The target was a bacterial RidA family protein.

Target sequence: MAGKKVFFTQRAPEPKGPYSQAVIHDGLLYISGQVPVDPASGELVRGTIEEETEAVLNNIKFITEEAGADMDCVLKVTCYLADIHDFPRFNQMYEKYFAQYPPARSTLQAGKLPLDVQVEMDAIVALPSRKPRFSRSQSSRPRGKERLNNKK

Starting minibinder sequence: SNEDEKKVDAVVEVRPKIEDGHLYWLVIIDVQNVEDPDVTDQLVVEFEERSSAEELKALLEKFIGQGEVTTAQIMQQIENFLGVPLSELEPVN

Computed backbone of the complex, before any changes:
């Protein structure tokens, strides 16, 4: 069994402390808590709970995609809100990212979030573990019967 | 085979599959011979991730939409997308 692999992509915010952006072990990607940072500028997205949630979910999406998966591969999220009363508005943005097969989820109000943000989220993702598969099924009727017409 | 070189109509669909509790994504290509509608073919490519399935679907729909195609050409497009011969892949369960 392979050991822990440190994962990093420039498409998402670089770590600003003693943690990895994500780590991989046993086909699982463990994404560190994402805050609403724009990875291109390195600056916080300050705005509505919807805007901050979108920024967080985009960062999770970028890390997930760069690791070779997609958001339908997310198994579990933990959502930390500065104010639990924001849950309906948070959830409205959240559901745009998780549709048919949503991950397991915990949502809670934090005592205080880093950088005084309104939302932080972490995620655990299942990475693709095997090559694509292929099958082919052919169908045809037997060649039609020929009738000899000997009459006449 | 010579049958793979004949003109076909094709329809492409992406569908989820749950097998033994695991979620997969199928690209299903239903193929019908233009000159003999009783001759049909079904190609299935299975991915663990939906994004690859949707990307292959979009590629195949664009290819099919450019004109009449053969089964051999469709299979070549799939091989080009995957980067491996179809013969090297395990079968769909």

All structures and effects on binding described here were computed, and none has been tested by experiment.

The first candidate put tyrosine in place of the binder's Leu23 and Leu43, leucine in place of Arg50 and valine in place of Leu82. What these swaps produced was weaker predicted binding, with no reliable pose. In the starting design, which remained the baseline, the three leucines had rested against the target's Tyr101, Phe134 and Pro132, respectively, and Arg50 had formed a salt bridge with its Asp72. Any of these could have suffered.

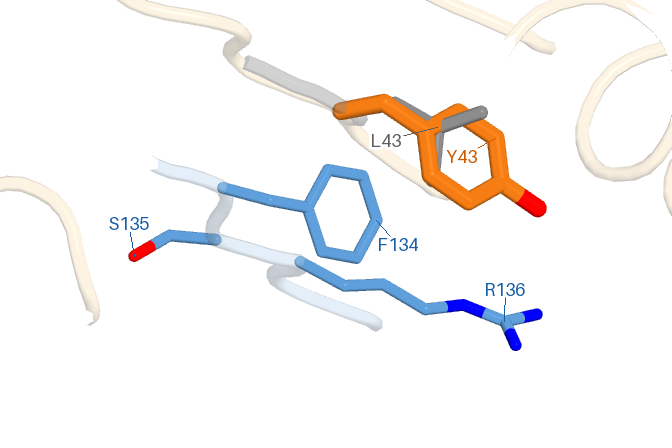
Tyrosine (orange) in place of Leu43 (gray), overlaid on the baseline pose beside the target's Phe134, Ser135 and Arg136 (blue). The close-ups each come from a single predicted structure, whose polar contacts are dashed; the text counts only contacts that most of the models share.

Glutamine in place of Asp41, lysine in place of Arg50 and glutamate in place of Pro91 rendered the binder less potent in the prediction. Its position on the target became uncertain. Asp41, on the binder's third strand, had paired with the target's Arg136, and neutral glutamine could not have supplied that charge.

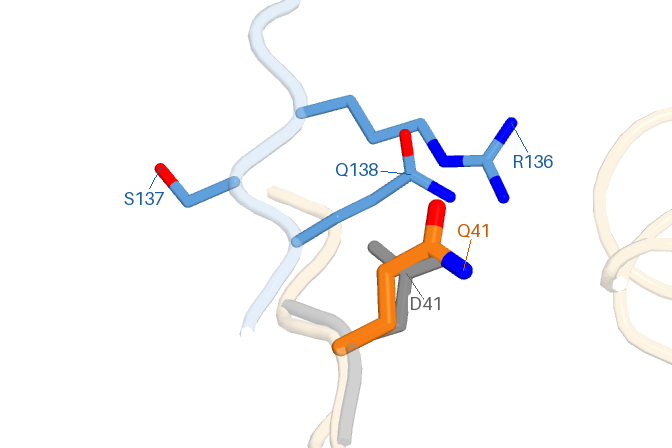
Glutamine in place of Asp41, overlaid on the baseline pose near the target's Arg136 and Gln138.

The variant with lysine in place of Glu46, glutamine in place of Leu86 and phenylalanine in place of Leu89 lost a great deal of predicted affinity. Glu46 had bridged to the target's Arg130, while both loop leucines had lain against its Phe134. Without a dependable pose, I could not separate the charge reversal from the disturbed packing.

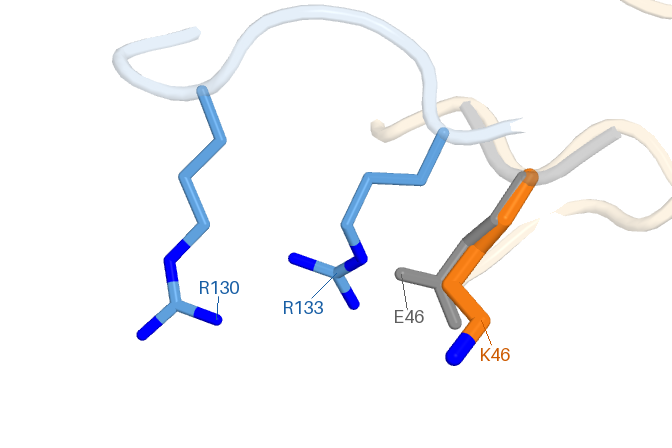
Lysine in place of Glu46, with the target's Arg130 and Arg133.

Glutamate in place of both Asp4 and Asp41, leucine in place of Tyr24 and glutamine in place of Leu43 produced weaker modeled binding. No convincing complex emerged. Both aspartates had formed salt bridges with the target's Arg136, so keeping their charge was not enough to rescue a set that also altered the packing on its Arg130 and Phe134.

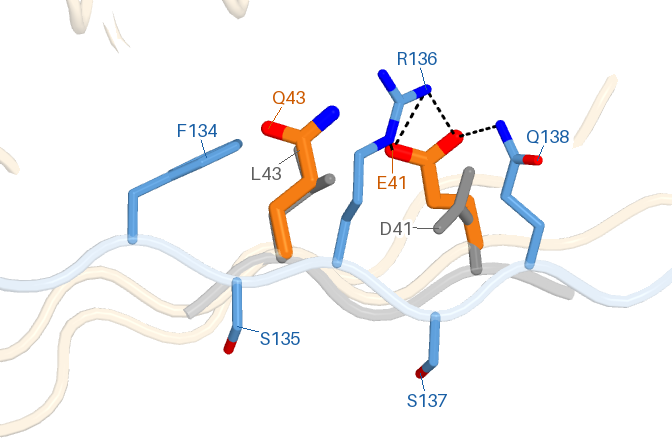
Glutamate in place of Asp41 and glutamine in place of Leu43, along the target's Phe134 to Gln138.

Glutamate in place of Asp38, tryptophan in place of Val45, asparagine in place of Arg50 and tyrosine in place of Val92 left the binder far less potent, as predicted, and without a settled pose. Val45 had only grazed the target's Pro132 to Phe134, and Val92 had sat against its Arg133 to Ser135. Two large rings may have crowded that strand.

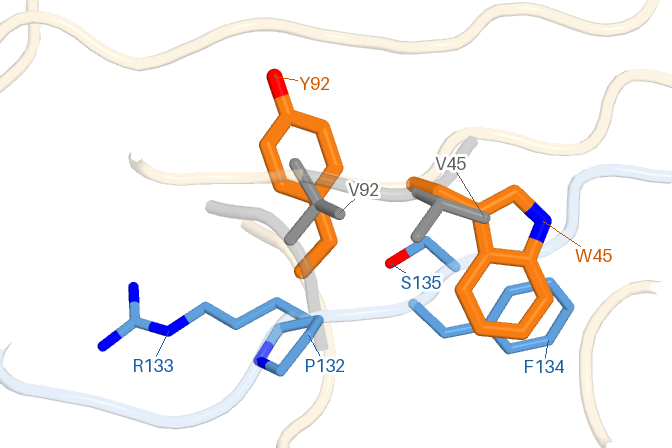
Tyrosine in place of Val92 and tryptophan in place of Val45, overlaid on the baseline pose beside the target's Pro132 to Ser135.

With phenylalanine in place of Val45, glutamate in place of Phe47 and alanine in place of Met75, the binder lost computed affinity. The docking was again unreliable. Phe47 had covered the target's Pro132, a nonpolar ring poorly suited to a carboxylate, while the other two residues had made only glancing contact.

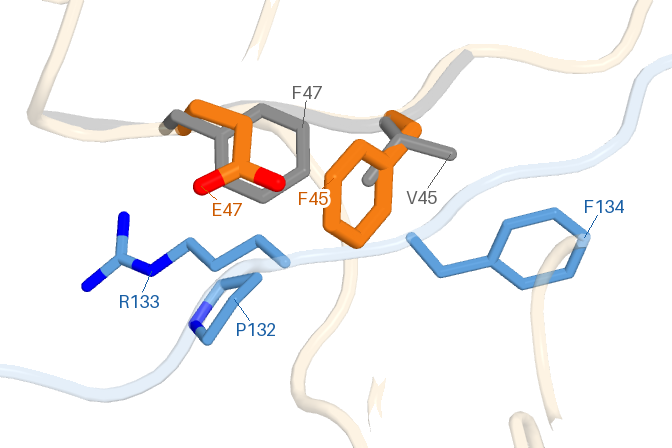
Phenylalanine in place of Val45 and glutamate in place of Phe47, overlaid on the baseline pose near the target's Pro132 to Phe134.

Arginine in place of Pro16, valine in place of Leu43, lysine in place of Val44 and isoleucine in place of Glu46 produced much weaker predicted binding. Pro16 had touched the target's Tyr101, and Val44 and Glu46 had made backbone hydrogen bonds to its Ser135 and Arg133. Three swaps in one pairing strand may have unsettled it, though no trustworthy pose was available to check.

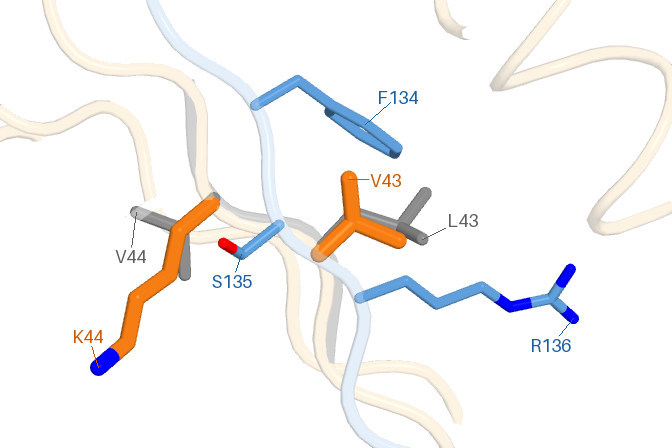
Valine in place of Leu43 and lysine in place of Val44, overlaid on the baseline pose beside the target's Phe134 to Arg136.

Asparagine in place of Asp9, lysine in place of Arg50 and lysine in place of Ala58 left the binder about equally potent in the model, and the baseline stood. Positions 9 and 58 made no lasting target contact. Lys50, in the first helix, gave up the bonds to the target's Asp70 and Asp72, and Ser51 and Pro16 also lost contacts, while the binder's Glu19 gained a bridge to the target's Arg133. The Arg50 salt bridge therefore seemed dispensable.

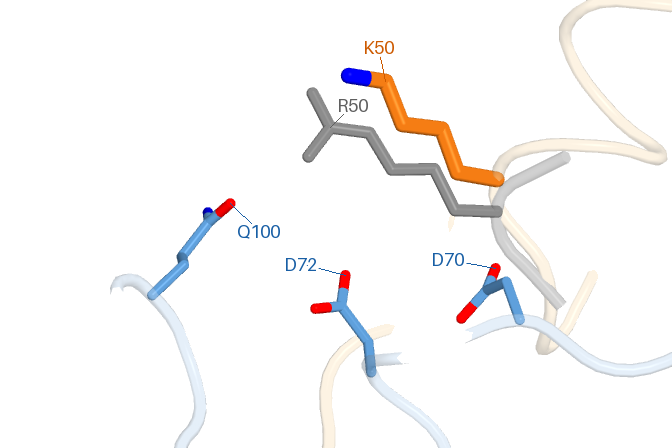
Lysine in place of Arg50, with the target's Asp70, Asp72 and Gln100.

The candidate with isoleucine in place of Glu46, methionine in place of Arg50 and alanine in place of Glu90 lost predicted affinity and could not be placed with confidence. Positions 46 and 50 could no longer form salt bridges. Glu90 had bonded to the target's Phe134 through its backbone, which alanine could in principle have done too.

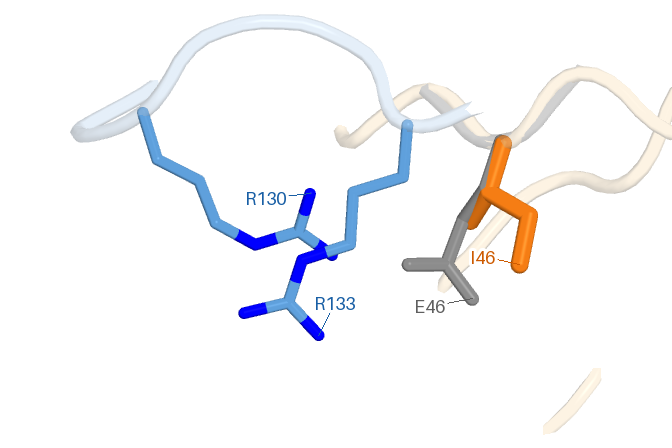
Isoleucine in place of Glu46, overlaid on the baseline pose near the target's Arg130 and Arg133.

What leucine in place of Glu49, glycine in place of Glu90 and isoleucine in place of Val92 produced was much tighter predicted binding, and all three entered the new baseline. Leu49, in the loop after the third strand, kept the contact with the target's Pro128 and also reached its Ala69. That nonpolar patch, next to the target's acidic Asp70, plausibly suited leucine better than glutamate. Gly90 and Ile92 preserved their backbone bonds, while the binder's Glu19 and Leu89 picked up the target's Arg133. No swap could be credited alone.

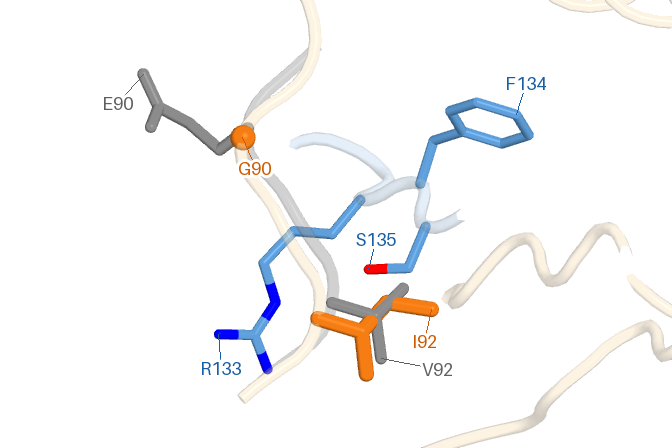
Isoleucine in place of Val92 and glycine in place of Glu90, beside the target's Arg133 to Ser135.

Aspartate in place of Leu49, glutamate in place of Gly90 and valine in place of Ile92 rendered the binder less potent by prediction. Asp49 lost the target's Ala69 and brought a negative charge close to its Asp70, a likely repulsion. The two reversions kept their backbone bonds, but the binder's Glu19 and Leu89 let go of the target's Arg133.

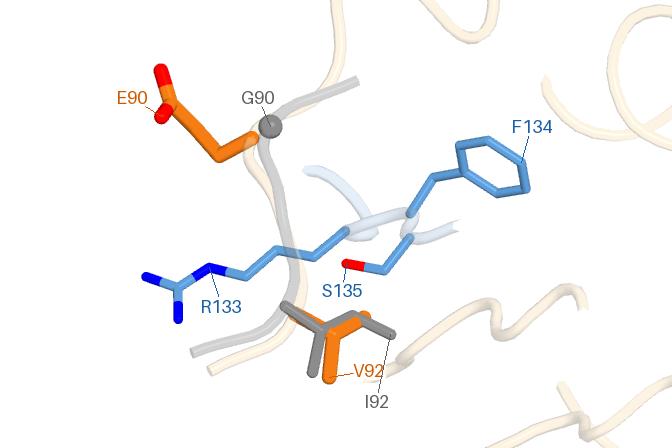
Valine in place of Ile92 and glutamate in place of Gly90, beside the target's Arg133 to Ser135.

The variant with valine in place of Thr40, lysine in place of Gln42, leucine in place of Val44 and methionine in place of Phe47 lost modeled affinity. The last three kept their contacts, but Val40 no longer made the backbone hydrogen bond to the target's Ser139, suggesting that the strand pairing had frayed at that end.

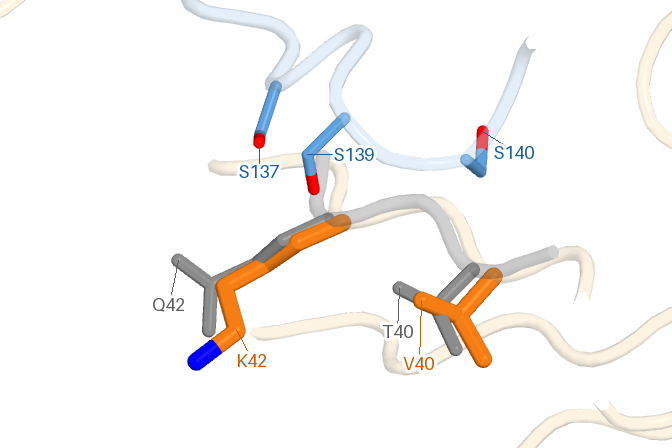
Valine in place of Thr40 and lysine in place of Gln42, with the target's Ser137, Ser139 and Ser140.

Glutamine in place of Asp4, tryptophan in place of Glu46 and tyrosine in place of both Leu86 and Gly90 produced weaker computed binding. Gln4 lost the salt bridge to the target's Arg136, and Trp46 those to its Arg130 and Arg133. Tyr86 still met the target's Phe134, but the backbone bonds from positions 90 and 92 disappeared, perhaps because the loop could not accommodate the added bulk.

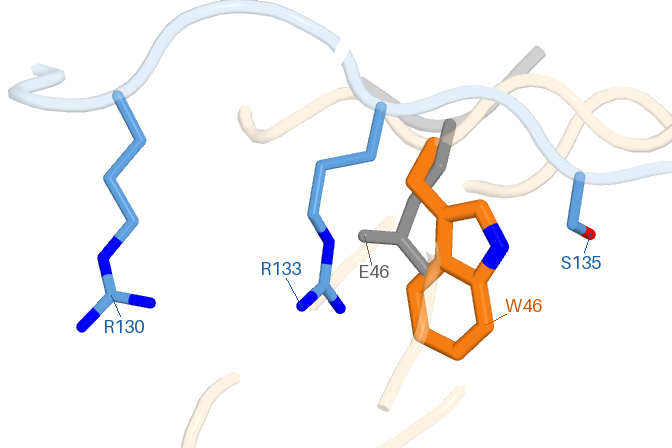
Tryptophan in place of Glu46, with the target's Arg130, Arg133 and Ser135.

Tyrosine in place of His22, glutamine in place of Leu43, arginine in place of Glu46 and methionine in place of Leu49 rendered the binder more potent in the prediction, and this became the baseline. Flexible Met49 spread across the target's Ala69, Asp70, Cys73 and Pro128. Tyr22, on the second strand, newly packed against the target's Arg130, which also gained a salt bridge from the binder's Glu48. These gains apparently outweighed Gln43 losing the target's Arg136 and Arg46 trading its salt bridges for a like charge beside the target's Arg133, though it kept the backbone bond there.

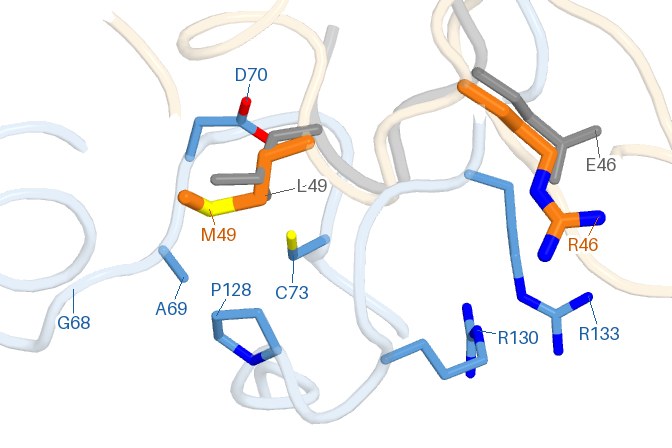
Methionine in place of Leu49 and arginine in place of Glu46, with the target's Ala69, Asp70, Cys73, Pro128, Arg130 and Arg133.

With phenylalanine in place of Leu23, glutamate in place of Asp38 and valine in place of Arg46, the binder lost much of its predicted affinity. Phe23 still met the target's Tyr101, Glu38 gained a bridge to its Arg141, and Val46 removed the charge clash. The binder's Ile18, Trp25 and Ile92 each lost a contact, but others formed, and the contacts did not explain so large a drop.

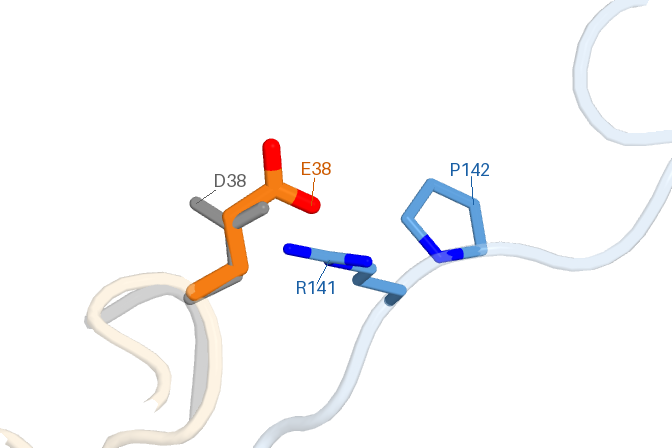
Glutamate in place of Asp38, with the target's Arg141 and Pro142.

Isoleucine in place of Leu23, valine in place of Tyr24, tyrosine in place of Met75 and lysine in place of Pro91 produced weaker predicted binding. Tyr75, in the second helix, added a hydrogen bond to the target's Arg136, and Ile23 stayed on its Tyr101. However, Val24 lost tyrosine's packing and hydrogen bond with the target's Arg130. The Glu48 salt bridge and the Gly90 backbone bond went too, and together these losses probably mattered more.

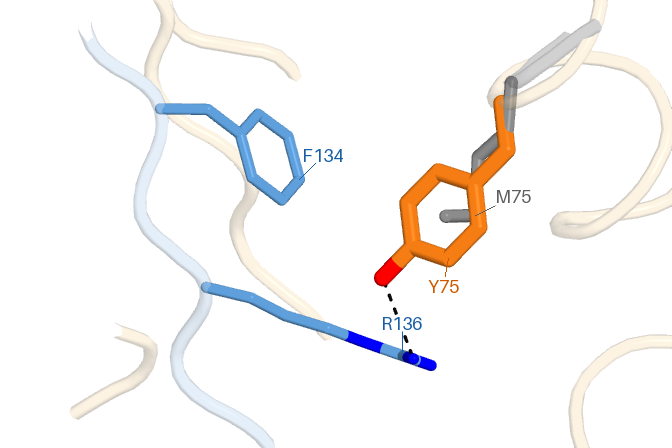
Tyrosine in place of Met75, with the target's Phe134 and Arg136.

Threonine in place of Asp4, proline in place of Asp38 and histidine in place of Glu48 rendered the binder far less potent in the model. Thr4 lost the bridge to the target's Arg136, and Pro38 left its Arg141. Glu48 had hydrogen-bonded to the backbone of the target's Ser129 and Arg130 and paired with the latter's charge, whereas histidine merely brushed that loop. The binder's Tyr22 and Tyr24 also came off Arg130, suggesting that the carboxylate had helped organize this corner.

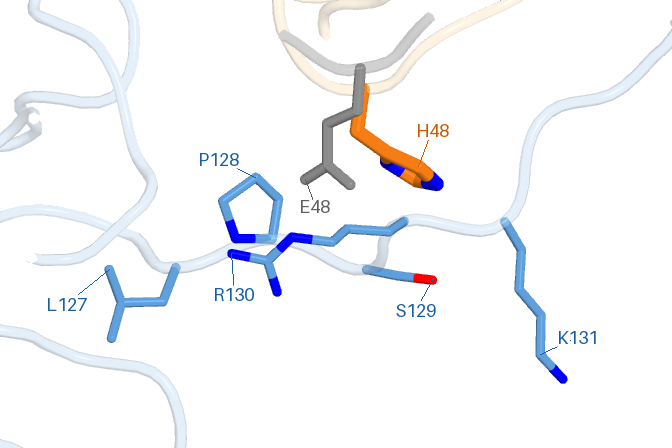
Histidine in place of Glu48, beside the target's Leu127 to Lys131.

The best design thus carried Tyr22, Gln43, Arg46, Met49, Gly90 and Ile92, and was predicted to bind far better than the start, with a confidently modeled interface.

Final sequence: SNEDEKKVDAVVEVRPKIEDGYLYWLVIIDVQNVEDPDVTDQQVVRFEMRSSAEELKALLEKFIGQGEVTTAQIMQQIENFLGVPLSELGPIN

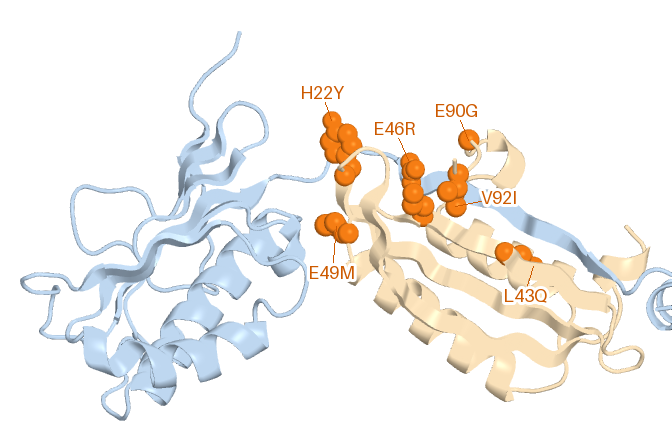
The whole final complex, with the target pale blue, the binder pale orange and the side chains that differ from the start as orange spheres.

Since swaps always came in groups, the preferences at single positions remained inferences. The predictions favored a binder that paired with the target's strand from Arg133 to Ser139, through the backbones of positions 40, 42, 44 and 46, with Gly90 and Ile92 bonding alongside. Around that pairing, they favored nonpolar cover from the binder's Val45, Met75, Leu86 and Leu89 on the target's Phe134, from Phe47 and Leu82 on its Pro132, and from Pro16, Ile18 and Leu23 on its Tyr101.

Binder position 49 did best with leucine or methionine against the target's Ala69 and Pro128, with Ser51 bonding to the target's Asp70 nearby. The target's Arg130 was best served by Glu48 and tyrosines at 22 and 24, and its Arg136 by aspartates at 4 and 41, whereas binder position 46 did not need to be acidic. The predictions disfavored designs that put an acid at 49, added bulky rings at 45, 90 or 92, loosened the strand pairing, or stripped away the partners of the target's Arg130 and Arg136.